Substitutions at the interface of a minibinder with a DUF6998 protein

The target was a DUF6998 domain-containing protein from Rhodobacterales. Its binding site combined a strand available for backbone pairing with neighbouring loops and helices bearing several basic side chains.

Target sequence: MPIFLDLPEAVNTLFEARADLETQFMGSGLKFTLDGKLVGDIGEAIASQAFDLEIIANNSPGIDALTADGKTVQIKATGNPKGAAHFRPNDTGAEFLIVLLLDYRNRRAEVVFNGPEAGVRAYLIENTTFTSQRSVSVSKLRTMQKGNLAAAQLPLILKTEA

Starting sequence of the 74-residue binder: QDFDFAELEQDADGEYYIRFYKNGKALVVRLSEQQGRQLAEALADDDDDDRLDELFAHYNDILDAFDRQLRRQQ

Predicted structure:
Amino acid sequence: MPIFLDLPEAVNTLFEARADLETQFMGSGLKFTLDGKLVGDIGEAIASQAFDLEIIANNSPGIDALTADGKTVQIKATGNPKGAAHFRPNDTGAEFLIVLLLDYRNRRAEVVFNGPEAGVRAYLIENTTFTSQRSVSVSKLRTMQKGNLAAAQLPLILKTEA
Amino acid sequence: QDFDFAELEQDADGEYYIRFYKNGKALVVRLSEQQGRQLAEALADDDDDDRLDELFAHYNDILDAFDRQLRRQQ
């Protein structure tokens, strides 16, 4: 069952401002896409609030945050529903991985993956030589997420049980 | 959307390519010299996943076509 988080209102306002730019400069061919480090920062902000994480500035490759009890977390975000998460073979990896798909039009983020990063890395080791950077699709991550037991997931803090 | 994983490689001649895999079958996309330089920059810079995601977005339509072709063969 998919988990959706609300986008912060500031993000919704930013997306509308981008749409206004696209309209004002219609015919230019420019798209004013929300991408780059901003997408990553939005993902980290959403995940830190949803899962009670402390973001680590300028830290070890492949580790973005810590849980309250000191577990390491990598956070990845994409606005592309056909996108991927990207992994390097030389990183040790984080204990947990959060992958978010940002859906600005519907004002929500999908939690595509919440679980041990080691499971995703094992998949790459079993299915590729993994001698250089590899990418795992959002679609495949959803499939892997179905196998994550609740005990293996970071607890969601912002959502109340319905 | 309809791939399992991808490999981002440079061959012995220095040409860059992406290989998308689904159900044991592959779609190989060779990159232009400009795209190859962008890929090399992304691979050299830790945490530059956004550049890779932007590159992948250029291939969404061909990935849809690849998926449709695979379904017809089933």

All complexes were modelled, and all binding outcomes were predictions drawn from them rather than measurements. Initially, the binder's first strand paired with target S135 and S137, its second helix lay across target H86, and the loop preceding that helix met target R88. Each variant was made from, and compared with, the current lead, beginning with the starting design.

The first variant combined L43F, in the first helix, with D49F, in the second. L43 had touched target Q133 and R88, while D49 had formed a salt bridge with target K76 and rested against H86. Predicted binding went down. No reliable pose emerged, so any explanation, such as crowding or the missing charge, remained conjecture.

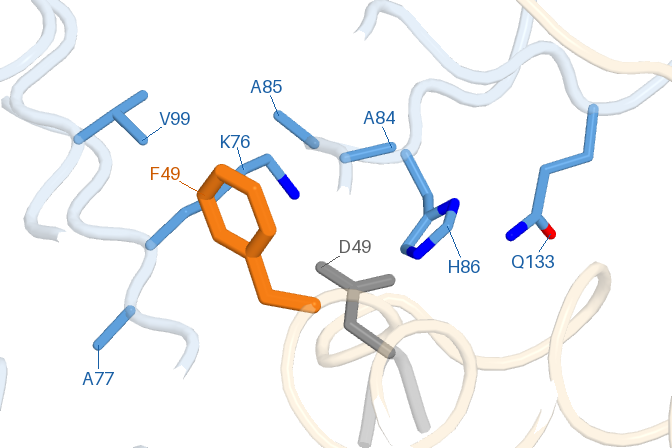
D49F, overlaid on the earlier pose near target K76 and H86, with the old side chain gray, the new one orange and target residues blue. Only one of the repeated predictions is pictured each time, with dashes for its possible hydrogen bonds; the text follows the consensus of the predictions, so the two can differ.

Next came E9D, in the strand, and D50N, in the second helix. E9 had engaged target S132 and R134, and D50 target G36 and the K37 backbone. Predicted affinity improved, and this variant became the current lead. D9 kept the same partners, while N50 hydrogen-bonded to the target G36 backbone. Removing a negative charge near target D35 may have helped, although neither substitution was tested alone.

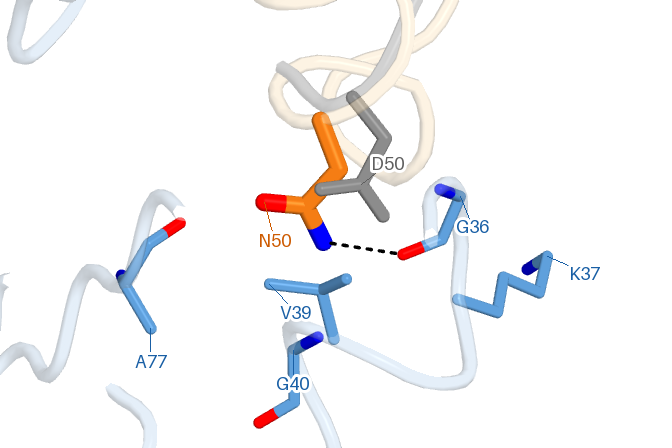
D50N beside target G36, K37 and V39.

L8F, L43A and L52F replaced leucines in the strand, first helix and second helix, which had lain against target R134, Q133 and H86, respectively. The verdict was a large predicted gain, and all three were carried forward. F8 packed against target Q133 and made backbone hydrogen bonds with it and S132, F52 spanned target H86 and Q133, and A43 kept the leucine's contacts. Together they plausibly enclosed Q133 better and extended the strand pairing.

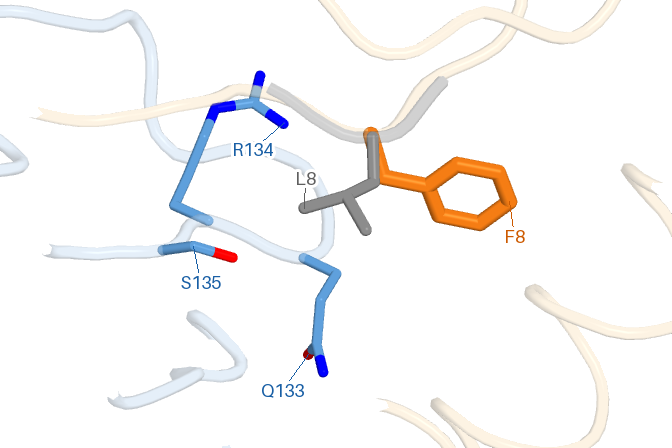
L8F beside target Q133, R134 and S135.

D47Y changed a loop residue that grazed target K37, and the accompanying F52M removed the ring lying against target H86 and Q133. Modelled binding fell sharply. Y47 found no lasting partner, and neither M52 nor binder F8 packed against Q133, suggesting that a flexible methionine supported this cluster less well than a flat ring.

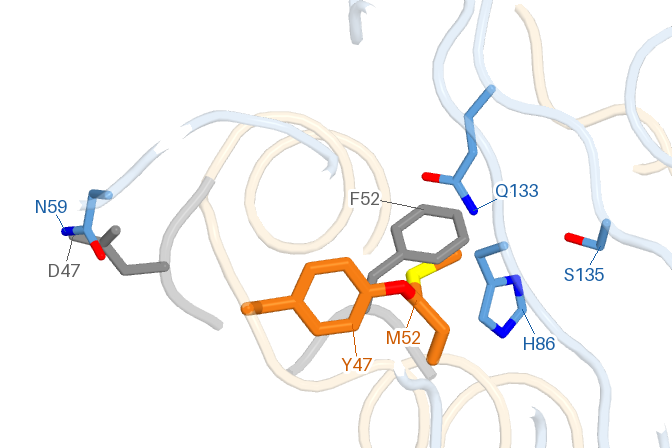
F52M and D47Y, with target N59, H86, Q133 and S135.

D45L and D53L exchanged aspartates for leucines. D45, in the loop, had brushed target R88, while D53, in the second helix, had hydrogen-bonded to target T78, H86 and the A84 backbone. Expected affinity was greatly reduced. The L45 backbone bonded to target R88 and L53 lay against target residues A84 to H86, but binder F8 lost its hold on Q133. Nonpolar packing apparently could not replace the aspartate's hydrogen bonds.

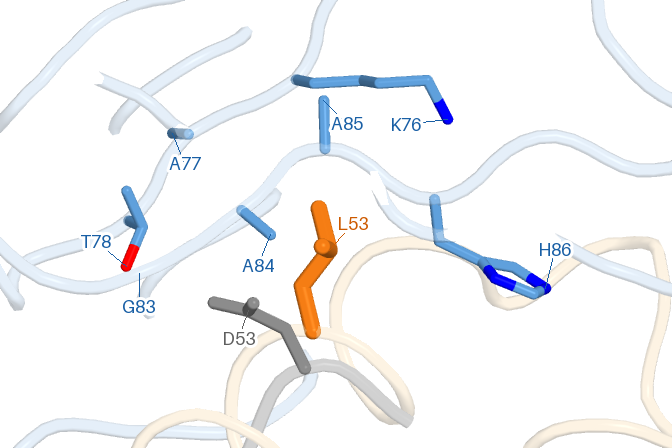
D53L among target T78, A84, A85 and H86.

Another variant joined A6V and F8L in the strand with N50Q in the second helix. A6 had paired with target S135, F8 had held target S132 and Q133, and N50 had nestled against target G36 and V39 while bonding to the G40 and A77 backbones. The computed result was a large loss. Without a dependable pose, the effects of added bulk and of the missing ring could not be separated.

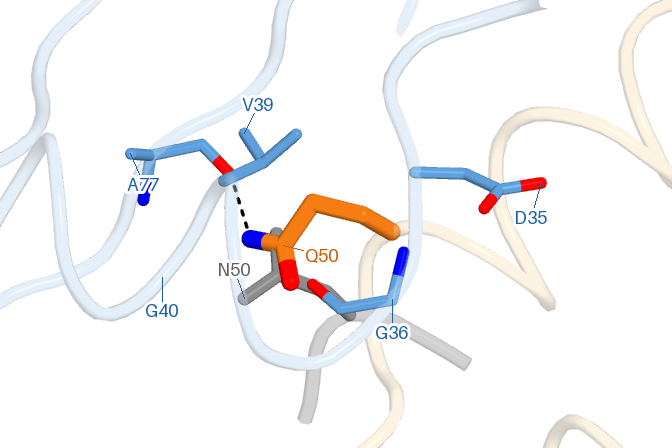
N50Q near target G36, V39, G40 and A77.

F3I altered an N-terminal loop residue resting on target S137, and E54P a second-helix residue that bonded to the target G36 backbone but sat near the like-charged D35. Predicted binding dropped steeply. I3 kept only its backbone bond, P54 made no stable contact, and binder F8 disengaged from target Q133. Proline, lacking an amide hydrogen, may have disturbed the helix enough to outweigh any relief of repulsion.

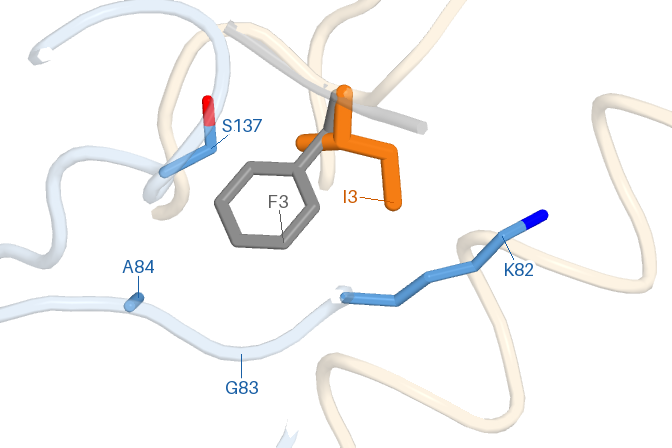
F3I near target A84 and S137.

F3S revisited the position beside target S137, together with D46E at a loop aspartate salt-bridged to target R88. Modelled affinity was reduced. S3 retained the backbone bond without the packing, E46 scarcely reached R88, and binder F8 and A43 came away from target Q133. The salt bridge seemed to depend on side-chain length as well as charge.

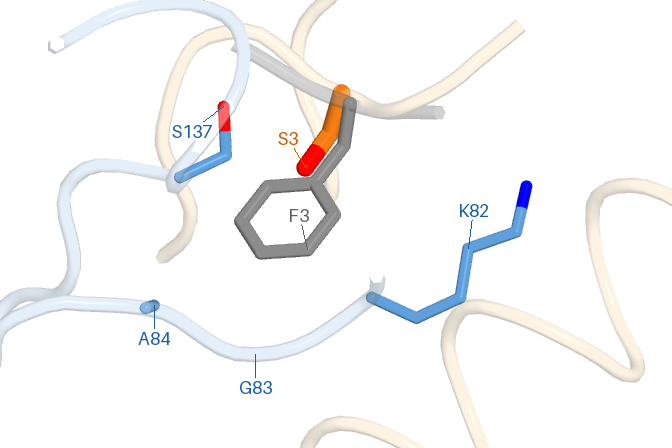
F3S near target K82, A84 and S137.

A57V and D67L both lay in the second helix, where A57 had just reached target N80 and D67 had no regular partner. The prediction was a gain, making this the current lead. V57 packed against target N80 and K82, and binder D61 acquired a salt bridge with K82. Since L67 stayed off the interface, better filling by valine was the simpler explanation, though not an isolated one.

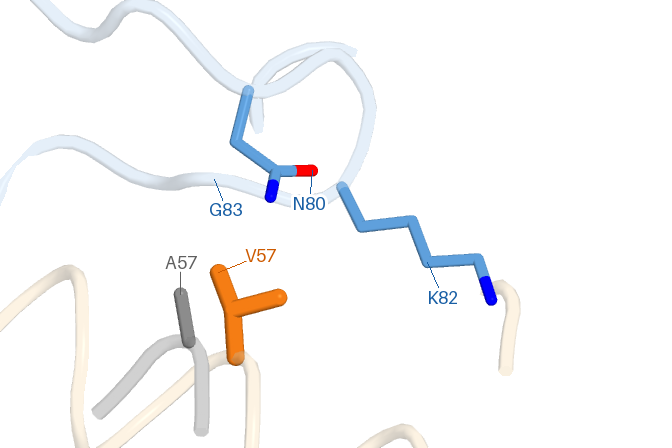
A57V beside target N80, K82 and G83.

E7A, D53P and D61N removed three carboxylates. In the strand, E7 had paired with target R134; in the second helix, D53 had bonded to target T78, A84 and H86, and D61 had paired with target K82. Computed binding went down markedly. A7 still touched R134, but the salt bridges vanished and P53 only skimmed target N80. Lost polar contacts and a strained helix could each have contributed.

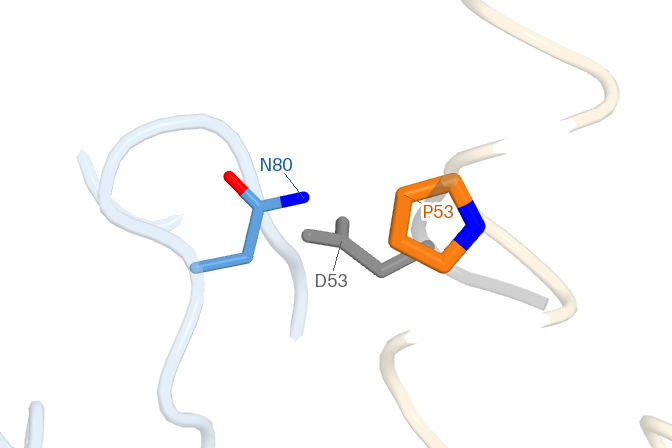
D53P near target N80, with the old binder laid onto the new pose.

F8H and V57H placed histidines where the strand had held target S132 and Q133 and where the second helix had met target N80 and K82. Predicted affinity was much lower. H57 kept the packing and added a hydrogen bond to N80, whereas H8 made only glancing contact and binder D9 lost its salt bridge with target R134. This pointed to the strand as the likelier source of the loss.

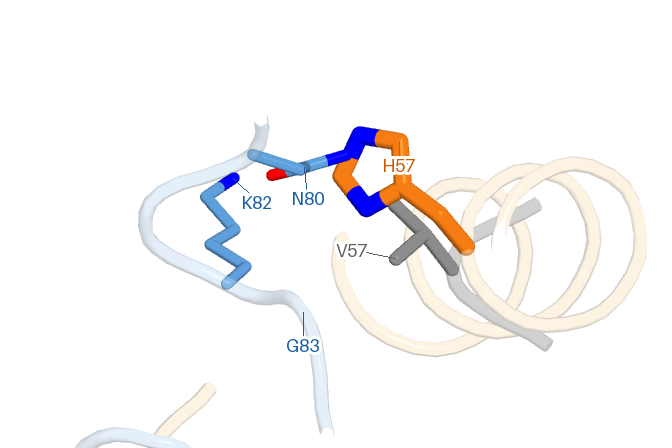
V57H beside target N80, K82 and G83.

E33P changed a first-helix residue with no persistent target contact, and F56Y a second-helix ring lying on target H86 and S135. The modelled verdict was a gain, and both entered the current lead. P33 remained out of contact, while Y56 additionally reached target G83 and A84. The broader packing may have accounted for the gain, although binder F3 and N50 shed some contacts and an indirect effect of proline was possible.

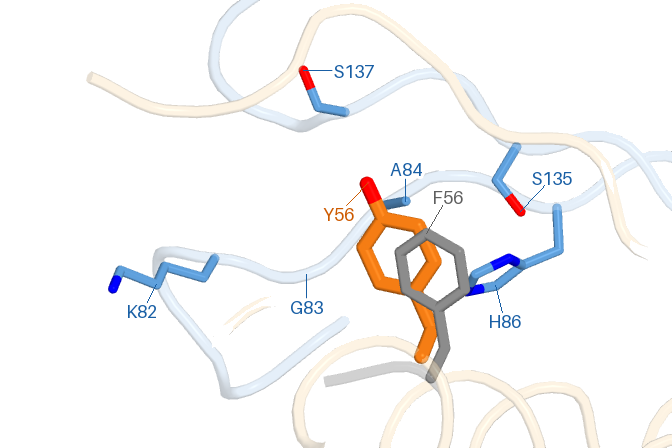
F56Y among target G83, A84, H86 and S135.

A6W, D49H and N50Y introduced larger, aromatic side chains. A6 had paired with the target S135 backbone, D49 with target K76, and N50 had sat against target G36 and V39. Expected binding declined greatly. W6 added packing around S135, H49 met target A77 and Y50 moved to target H86, but the binder shifted and its F8 lost its backbone bonds. The rings probably could not fit the previous arrangement.

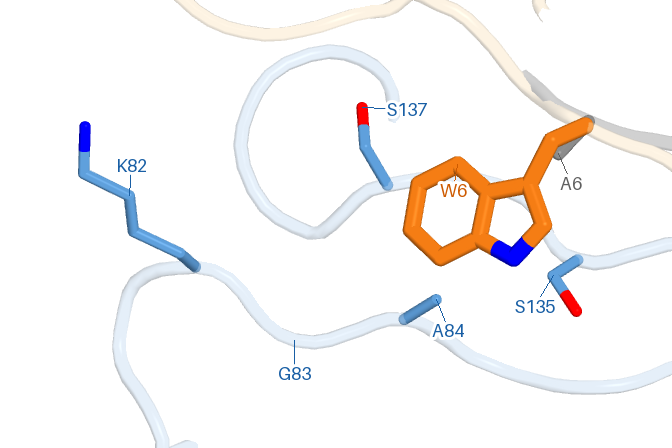
A6W near target A84, S135 and S137.

A6S and D47K altered the strand residue paired with target S135 and the loop residue skirting target K37. Computed affinity was reduced. Both new residues behaved like their predecessors, and although binder F8 lost a backbone bond to target R134, the contacts offered no clear explanation.

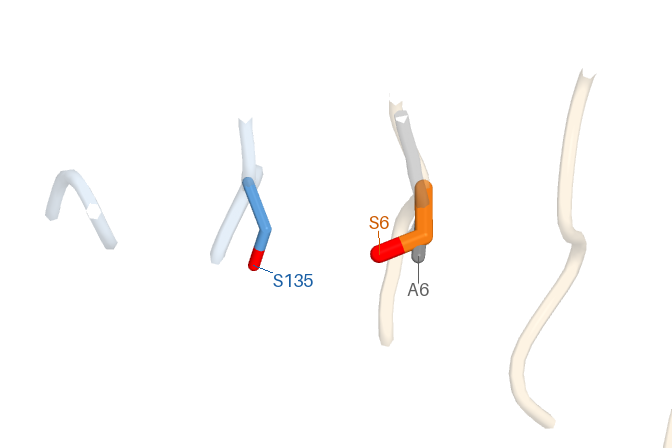
A6S beside target S135.

D4E and E7D changed side-chain lengths in the strand while preserving charge. D4 had paired with the target S137 backbone and touched K140; E7 had touched target T128 and formed a salt bridge with R134. The outcome was a large predicted loss. The binder could not be placed with confidence, which left the cause open but suggested that charge alone was insufficient.

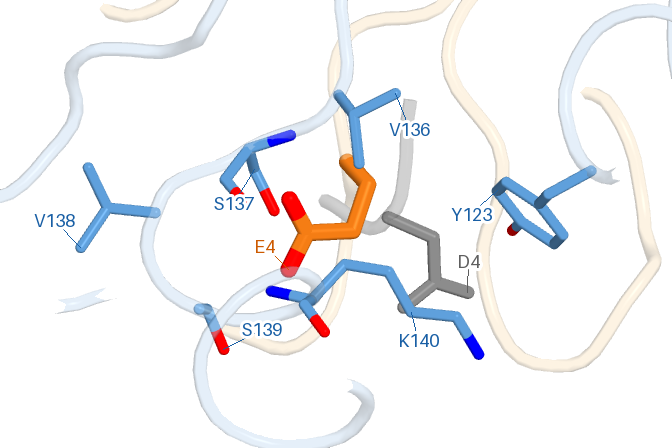
D4E, overlaid on the earlier pose near target S137 and K140.

F8Q, A43M and D53R were made together. F8 and A43 had both lain against target Q133, and D53 had hydrogen-bonded to target T78, N80, A84 and H86. Predicted binding fell substantially. M43 still touched Q133, but Q8 left it and bonded to target S135, while R53 turned towards target T33 and D35. Its new salt bridge with D35 apparently did not compensate for the abandoned contacts.

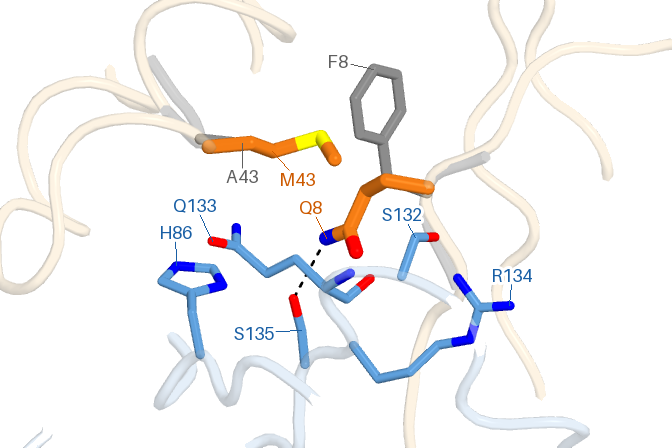
F8Q and A43M, with target S132, Q133, R134 and S135.

D9R and D53K reversed two charges. D9 had contacted target T131, S132 and R134, and D53 the polar cluster around target T78 and H86. Modelled affinity was far lower. The pose moved, leaving R9 in marginal contact with T131 and S132, and K53 with target D35. Long cations presumably suited neither the vicinity of R134 nor a site that had accommodated a short carboxylate.

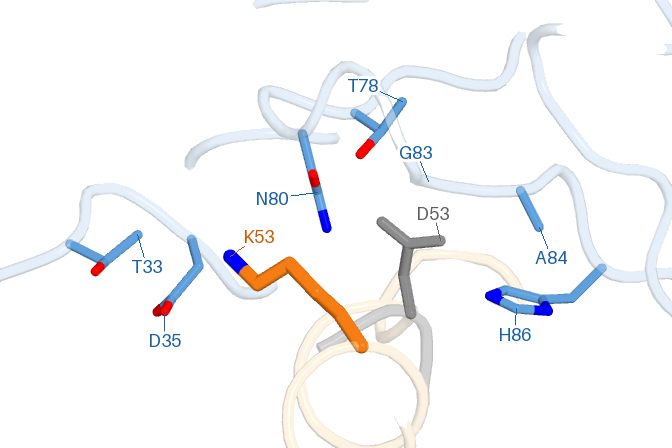
D53K, with target D35, T78, N80 and H86.

The best design overall was therefore the lead established with E33P and F56Y, which also carried L8F, E9D, L43A, D50N, L52F, A57V and D67L. It was predicted to bind far better than the starting design, with a confidently modelled interface.

Final sequence: QDFDFAEFDQDADGEYYIRFYKNGKALVVRLSPQQGRQLAEAAADDDDDNRFDELYVHYNDILDAFLRQLRRQQ

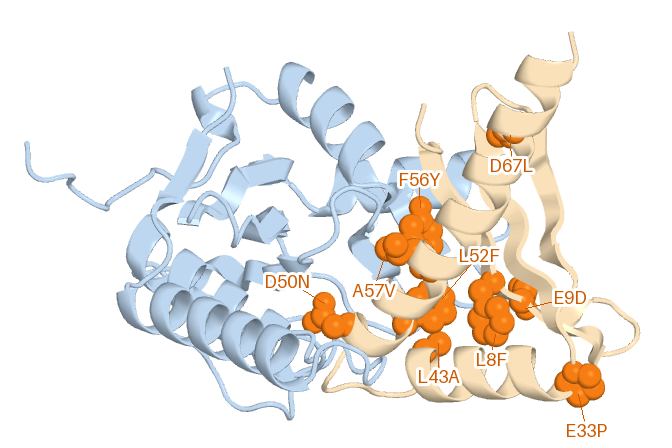
The final complex, with the target pale blue, the binder pale orange and side chains differing from the start as orange spheres.

Because substitutions always came in groups, preferences at single positions remained inferences. The predictions favoured a binder strand paired with target Q133 to S137 through positions 4, 6 and 8, with a small alanine at 6, F5 against target Y123, and acidic E7 and D9 facing target R134. Around target Q133 and H86, they favoured aromatic binder residues at 8, 52 and 56, accompanied by alanine at 43, with a compact valine at 57 against target N80. The preferred polar residues were binder N50 beside target G36, D53 among target T78, N80 and H86, and carboxylates at 46, 49 and 61 for target R88, K76 and K82, respectively.

The predictions disfavoured every variant that replaced binder D53, gave up phenylalanine at 3, 8 or 52, enlarged positions 6, 49 or 50, or put proline in the second helix. Even exchanges between aspartate and glutamate called for caution, accompanying a predicted gain at position 9 but losses at 4, 7 and 46.